Q: The target is calmodulin from Blastocystis hominis: MQPEPKDLSQEEINFLKDIFFVFDKGRDGDISCTEIKNLLAKFGFEHSLRDIDDMIREKDLDQDGRINFNEFYRIISRDTSSLERMMEAKQIFDLCDTNSDGKIDRGELKAYFQKIGIPLSEKEIDDMISVADGNRNGFVEFEEFVKLFQ

The starting minibinder is: SPKEKKIDDIEKRFDEAMKNIKDEEKLGKALVQLLKETVDLKEEMDEDEDPALMKRVQMLFYSVFIAILRLFKRLRERNR

Folding the sequences together gives this model.
Amino acid sequence: MQPEPKDLSQEEINFLKDIFFVFDKGRDGDISCTEIKNLLAKFGFEHSLRDIDDMIREKDLDQDGRINFNEFYRIISRDTSSLERMMEAKQIFDLCDTNSDGKIDRGELKAYFQKIGIPLSEKEIDDMISVADGNRNGFVEFEEFVKLFQ
Amino acid sequence: SPKEKKIDDIEKRFDEAMKNIKDEEKLGKALVQLLKETVDLKEEMDEDEDPALMKRVQMLFYSVFIAILRLFKRLRERNR
């Protein structure tokens, strides 16, 4: 019946194709893994992309580091909600990270939660920081931030 | 600056599209166009660009892409 990904209507396929062509700069029907990684790194996702790298490598049948639409579709549609949550977390993280150093300190974390009406106790903040990378330094990096809110 | 005006334009059109476009197919096309413009603008920016403008473009990319993912989820739910 379908050479296309299952469970997608033609409307959904067309929408994903439109998105694919934003990233297919060569217009050759394939996206370079390097182009995707470089683009996502420019938007600050470099450290969060290891699982995506593994999925892209798993799907690269010709081993030249390019993916076609069907592979792109499977990456996006398999975990759309997880991608949405990661993008939301990144947006929030960057708002918290007012000095843009890639880390959130104790004060930035506390101020953000007070601002959104969910004030955390000092112990709750301490617990978050102690779980995150750099617990001796009192900082939270994006990778740890995402895990705390998923 | 010319890049700041491009950012202002994209932000305004994004807000207007989300408020005003009710047809999901038309909204999807508008969001994809805004995504393309945001990506192209970021690629034109180098490390010497004003950090505040770079952050605005990043926030814009997140907002547009989140809207796209939410629309895709709605289309899947509707078509099941």

A: All structures and outcomes here are computed predictions; none is measured.

Q: The first variant has isoleucine in place of both Val32 and Leu35 of the binder. Val32 touches target Phe15 and Asp18, and Leu35 touches target Val22 and Phe23. Is predicted binding stronger or weaker?

A: Much weaker, with no reliable bound arrangement. These sites may be sensitive to shape, though either replacement could be responsible.

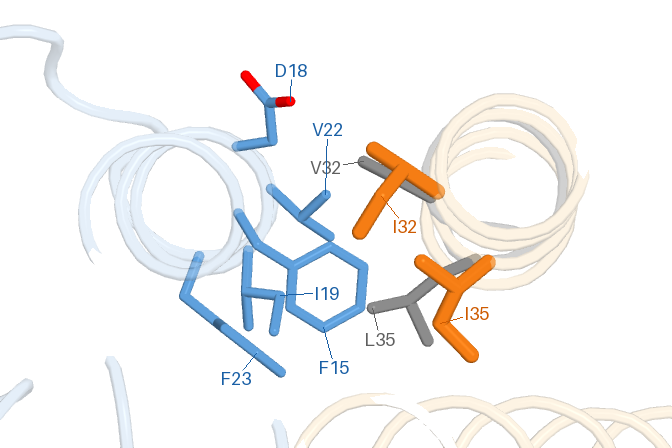
Isoleucines replace Val32 and Leu35 near target Phe15, Val22 and Phe23, with old side chains gray, new ones orange and target residues blue. The close-ups each come from a single predicted structure, whose polar contacts are dashed; the description keeps to bonds found in a majority of the models.

Q: Binder Met59 lies against target Gln91, Asp94 and Leu95. Would I regret ordering phenylalanine in its place?

A: Not really; predicted binding is about unchanged, so the parent stays. Phe59 gains a backbone hydrogen bond to Gln91 but leaves Asp94, perhaps an even trade.

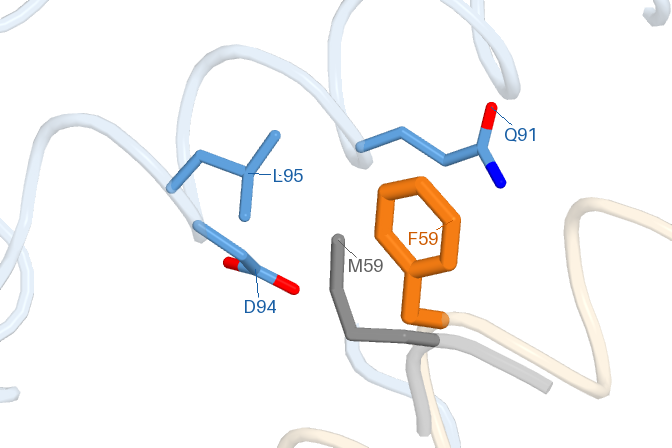
Phenylalanine replaces Met59 beside target Gln91, Asp94 and Leu95.

Q: Take leucine in place of Ile66, which touches target Met87 and Glu88, and arginine in place of Lys73, which meets target Thr80 and Glu84. Is modelled affinity enhanced over the parent?

A: No, diminished. Arg73 preserves the salt bridge to Glu84, but Leu66 exchanges Met87 for Glu84, and binder positions 69 and 73 lose Thr80. Poorer packing is a plausible cause.

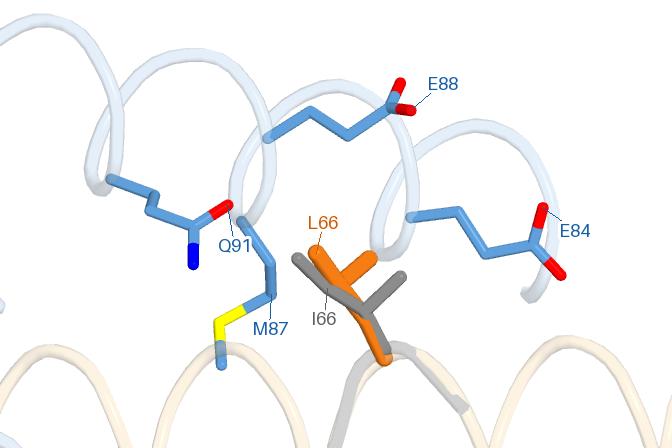
Leucine replaces Ile66 near target Glu84, Met87 and Glu88.

Q: Binder Lys55 hydrogen-bonds to the target backbone at Asp94 and Asp97, and Phe65 touches target Phe23 and Met87. What do methionine in place of Lys55 and tyrosine in place of Phe65 do to the interaction?

A: Nothing notable in the prediction, so neither is kept. Met55 shifts to target Phe142, while Tyr65 reaches target Phe45 and Leu83 and hydrogen-bonds to the Ile76 backbone. Gains may offset losses.

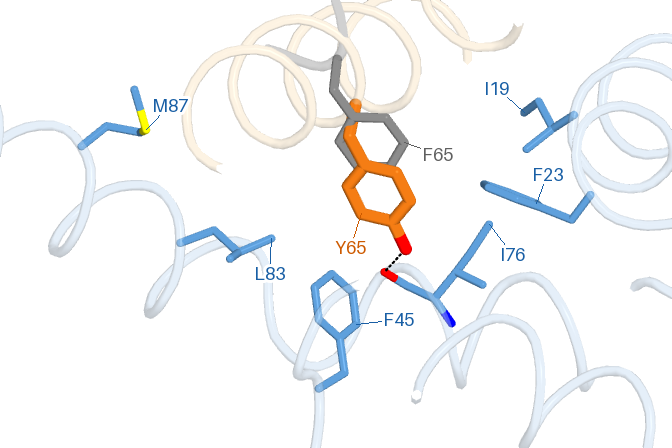
Tyrosine replaces Phe65 among target Phe23, Phe45, Ile76 and Leu83.

Q: Binder Arg76 contacts target Leu8, Glu12 and the Ser77 backbone. Summarise the consequence of glutamate in its place.

A: Reduced predicted binding. Only a backbone hydrogen bond to Glu12 survives, and the two nearby negative charges probably repel.

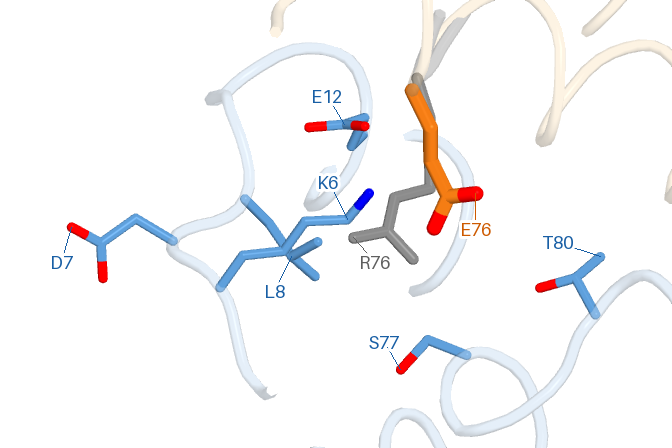
Glutamate replaces Arg76 near target Leu8, Glu12 and Ser77.

Q: Binder Phe72 sits among target Glu12, Phe15, Leu16 and Ser77. With tryptophan in its place, which word fits: stronger or weaker?

A: Stronger, as modelled, and this becomes the parent. Trp72 leaves Ser77 but reaches target Leu8 and Thr80, while binder Arg76 gains salt bridges to target Asp7 and Glu12. The larger ring likely fills the pocket better.

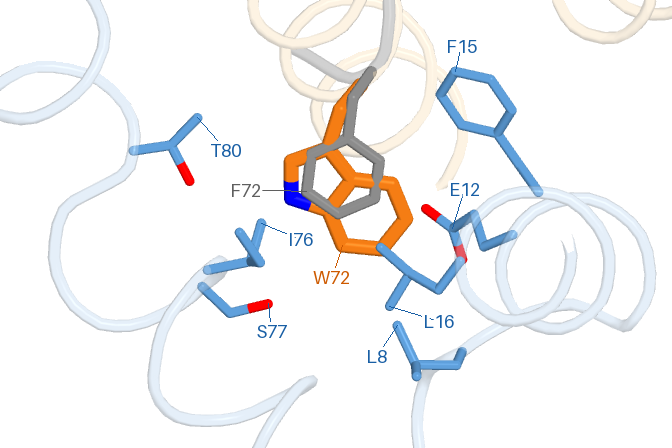
Tryptophan replaces Phe72 among target Leu8, Phe15, Leu16 and Thr80.

Q: Binder Leu69 touches target Thr80, Leu83 and Glu84, and Arg70 forms salt bridges with target Glu84 and Glu88. Would I regret isoleucine in place of Leu69 with proline in place of Arg70?

A: Probably; predicted binding is far worse, and no dependable complex emerges. Proline lacks the backbone hydrogen a helix needs and removes a charge, making it the likelier culprit, though it is not isolated.

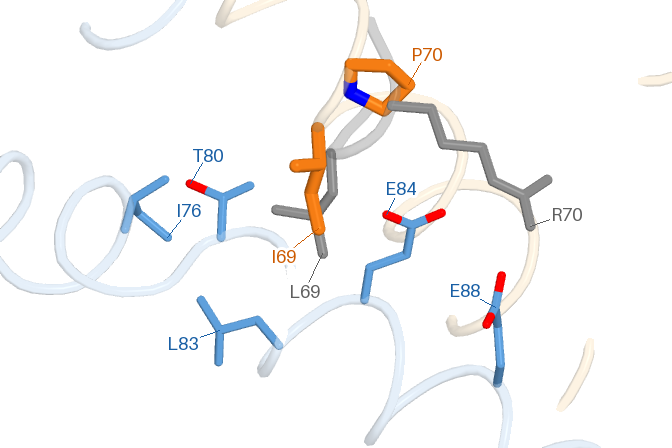
Isoleucine and proline replace Leu69 and Arg70, overlaid on the parent's pose near target Leu83, Glu84 and Glu88.

Q: Binder Tyr62 hydrogen-bonds to target Phe43 and Asp94 and rests against Phe45, Lys90 and Gln91; binder Leu75 touches target Phe15. Does threonine in place of Tyr62, with methionine in place of Leu75, enhance affinity?

A: Yes, predicted affinity is enhanced, and both join Trp72 in the parent. Thr62 meets target Met87 and Gln91, and Met75 adds target Glu11 and Glu12. Binder Phe61 gains target Leu40 and Phe45, possibly using vacated space, but neither replacement can take sole credit.

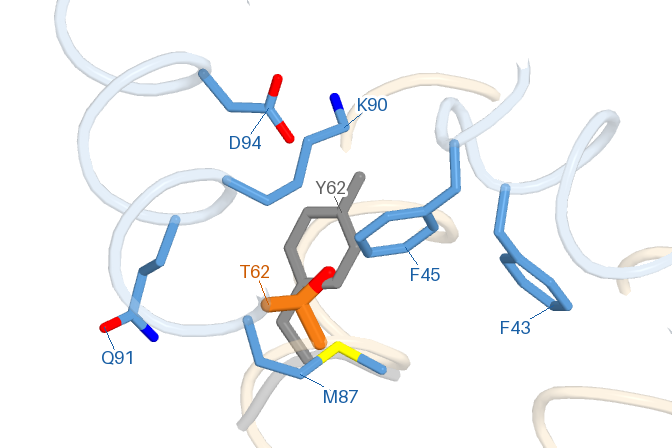
Threonine replaces Tyr62 near target Phe45, Met87 and Gln91.

Q: Binder Lys42 touches the target's own Lys42 and Phe43, while binder Glu47, in a loop, has no lasting contact. What do isoleucine in place of Lys42 and proline in place of Glu47 do?

A: Little; the modelled interaction holds and the parent stays. Ile42 adds a backbone hydrogen bond to target Lys42, perhaps offset by binder Phe61 losing target Leu40 and Phe45.

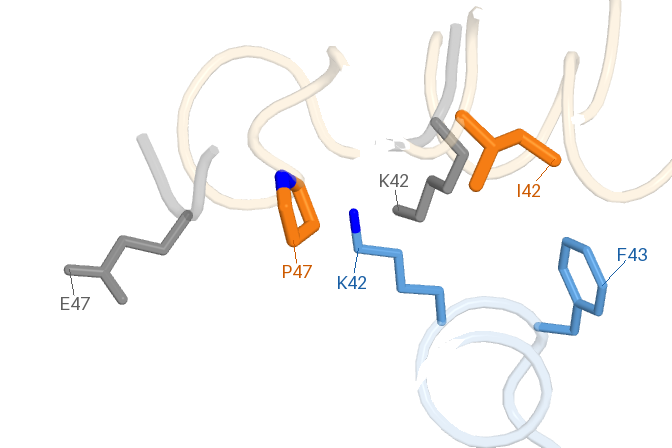
Isoleucine and proline replace binder Lys42 and Glu47, shown with target Lys42 and Phe43.

Q: Sum up the effect of arginine in place of Gly28, which grazes target Phe15, plus methionine in place of Leu69, against target Thr80, Leu83 and Glu84.

A: Sharply reduced predicted binding. Arg28 meets Phe15 and pairs with target Asp18, but Met69 retains only Leu83, and binder Val32 and Leu35 lose hydrophobic contacts. The new salt bridge apparently cannot compensate.

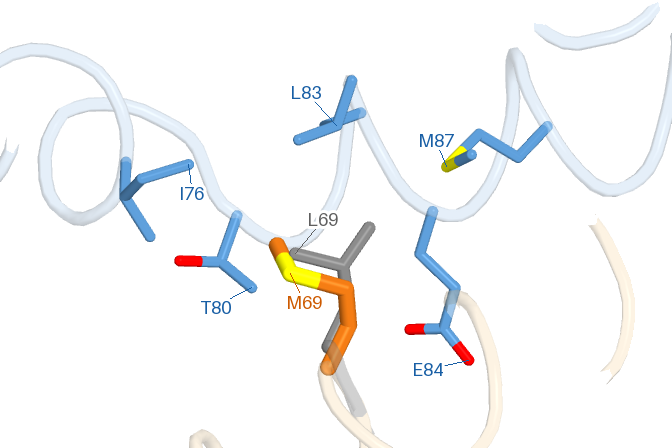
Methionine replaces Leu69 beside target Thr80, Leu83 and Glu84.

Q: Next is arginine in place of Lys29, now just brushing target Asp18, and tryptophan in place of Phe65, against target Phe23 and Met87. Stronger or weaker?

A: Neither; the predictions are about equal, and the parent stands. Arg29 remains peripheral, and Trp65 adds target Ile19, suggesting room for a larger ring without clear benefit.

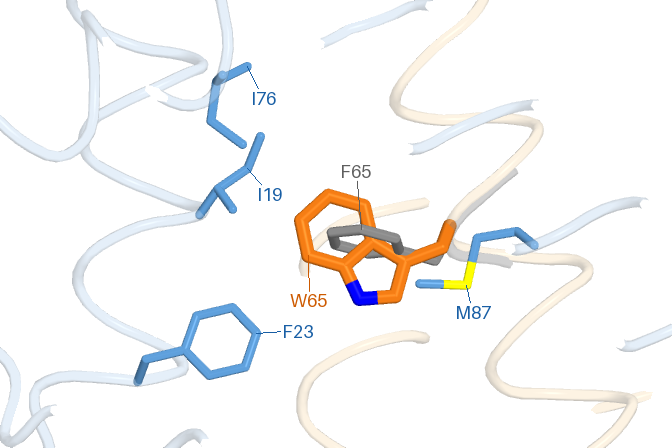
Tryptophan replaces Phe65 near target Ile19, Phe23 and Met87.

Q: Binder Ile68 rests on target Phe15 and Ile19, and Arg78 pairs with target Glu11. Is serine in place of Ile68, with lysine in place of Arg78, an order I'd regret?

A: Probably; computed binding gets much worse. Small, polar Ser68 hardly reaches its hydrophobic partners, and Lys78 loses the salt bridge. Both losses may matter.

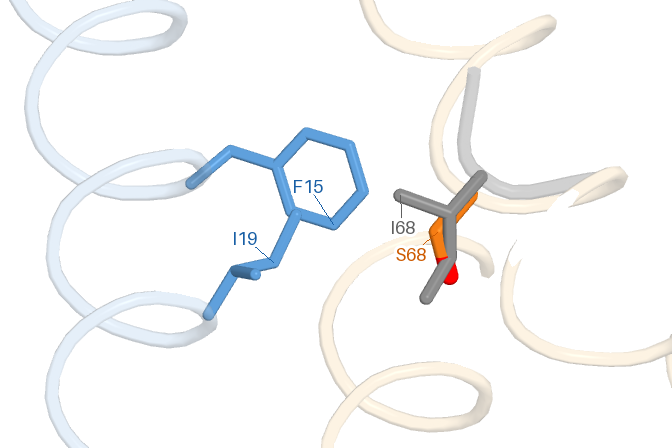
Serine replaces Ile68 beside target Phe15 and Ile19.

Q: Consider tryptophan in place of both Leu35, against target Val22 and Phe23, and Ile66, against target Met87 and Glu88. Is affinity enhanced?

A: No, it is predicted to fall greatly, and the binder cannot be placed with confidence. One or both rings may be too bulky.

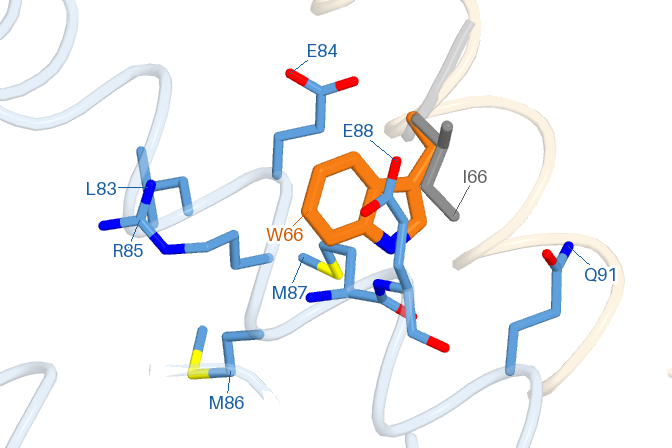
Tryptophan replaces Ile66, overlaid on the parent's pose near target Met87 and Glu88.

Q: What does tyrosine in place of Phe65, next to target Phe23 and Met87, do on its own?

A: It greatly loosens the predicted interaction. Tyr65 keeps only Met87, and binder Leu35 also loses Phe23. Burying an unpaired hydroxyl may be costly; in the earlier tyrosine variant, made from a different parent, it found a hydrogen bond.

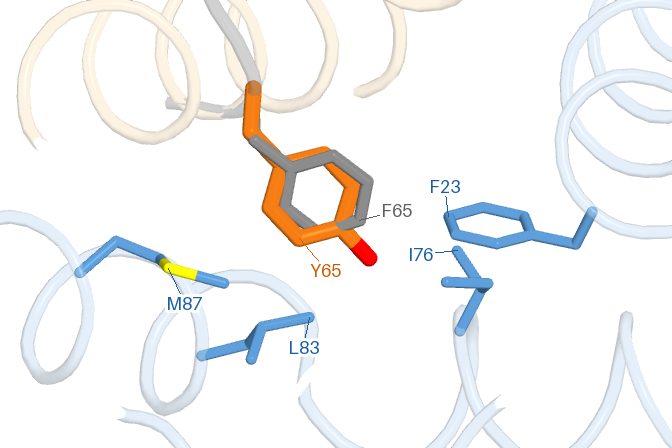
Tyrosine replaces Phe65 near target Phe23 and Met87.

Q: Summarise isoleucine in place of binder Lys42, against target Lys42 and Phe43, combined with methionine in place of Phe65, against target Phe23 and Met87.

A: Enhanced predicted binding, and both enter the parent. Binder Ile42 and Met45 gain backbone hydrogen bonds to target Lys42, while Met65 touches only Met87. Flexible methionine may ease the fit, since the earlier Ile42 variant was neutral, but neither replacement appears alone.

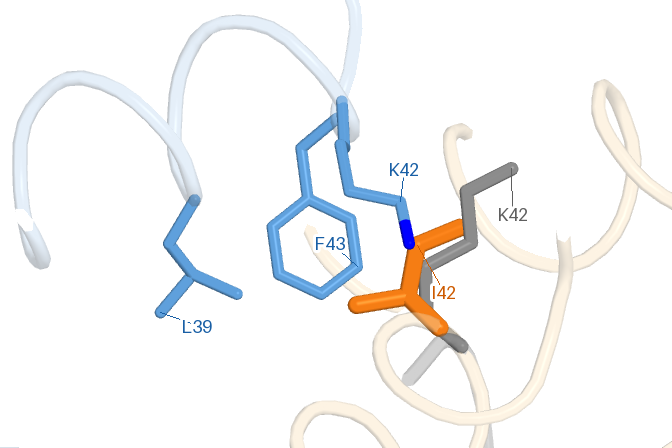
Isoleucine replaces binder Lys42 near target Leu39, Lys42 and Phe43.

Q: Binder Val39 touches target Val22, Leu39 and Phe43, and Thr62 touches target Met87 and Gln91. With phenylalanine in place of Val39 and tryptophan in place of Thr62, is binding stronger or weaker?

A: Weaker, by prediction. Both rings reach more target residues, yet binder positions 38 and 39 lose target Phe43, and Ile42 packs less closely. Bulk may push neighbours away.

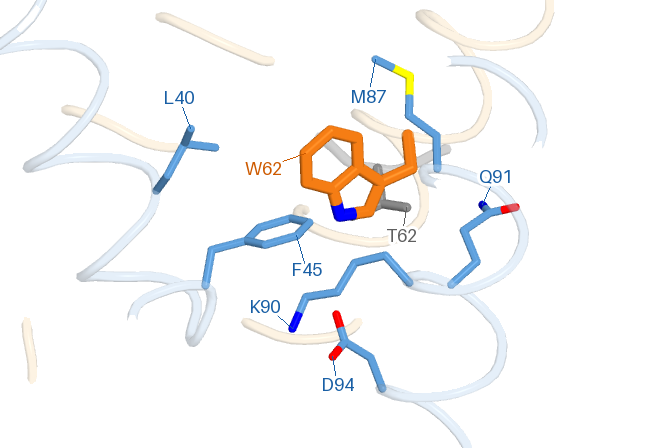
Tryptophan replaces Thr62 among target Phe45, Met87, Lys90 and Gln91.

Q: Binder Arg76 touches target Leu8 and pairs with Glu12; binder Arg78 pairs with target Glu11. Would I regret histidine in place of Arg76 and aspartate in place of Arg78?

A: Not really; expected binding is about unchanged, and the parent stays. His76 hydrogen-bonds to Glu12, and Asp78 has no stable partner. The contacts don't explain why losing the salt bridges costs so little.

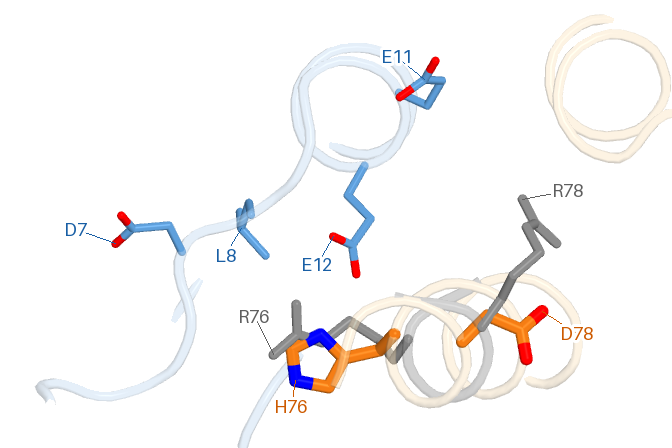
Histidine and aspartate replace Arg76 and Arg78 near target Glu11 and Glu12.

Q: Which design is best overall?

A: The one carrying Ile42, Thr62, Met65, Trp72 and Met75, predicted to bind far better than the start: SPKEKKIDDIEKRFDEAMKNIKDEEKLGKALVQLLKETVDLIEEMDEDEDPALMKRVQMLFTSVMIAILRLWKRMRERNR

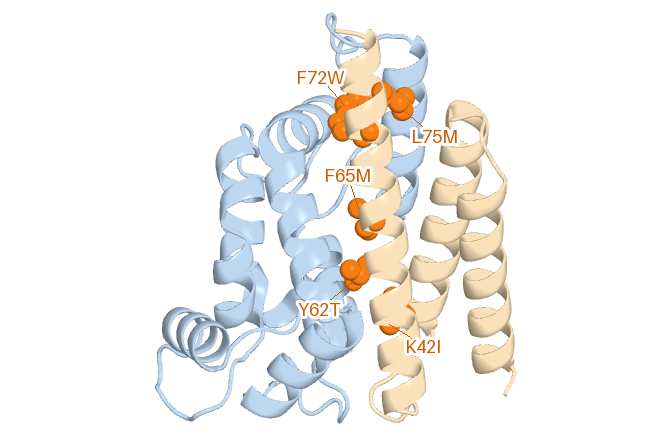
The final complex shows the target in pale blue, the binder in pale orange and the changed side chains as orange spheres.

Q: What does this target want from a binder?

A: The predictions favor two helices with closely fitted hydrophobic faces. Binder Val32, Ile68, Trp72 and Met75 surround target Phe15, with tryptophan at 72 the only gain isolated to one replacement. Binder Leu35, Val39, Ile42 and Phe61 cover the patch around target Val22, Phe23 and Phe43. Near target Leu83 and Met87, the favored combination is small Thr62, flexible Met65 and aliphatic Ile66 and Leu69. Positive binder residues at 70, 73 and 76 face target glutamates, though histidine seems tolerable at 76.

The predictions argue against glutamate at 76 and an unpaired hydroxyl at 65. Less certainly, because these come from paired replacements, they disfavor proline at 70, serine at 68, and reshaping or enlarging the aliphatic side chains at 32, 35, 39, 66 and 69.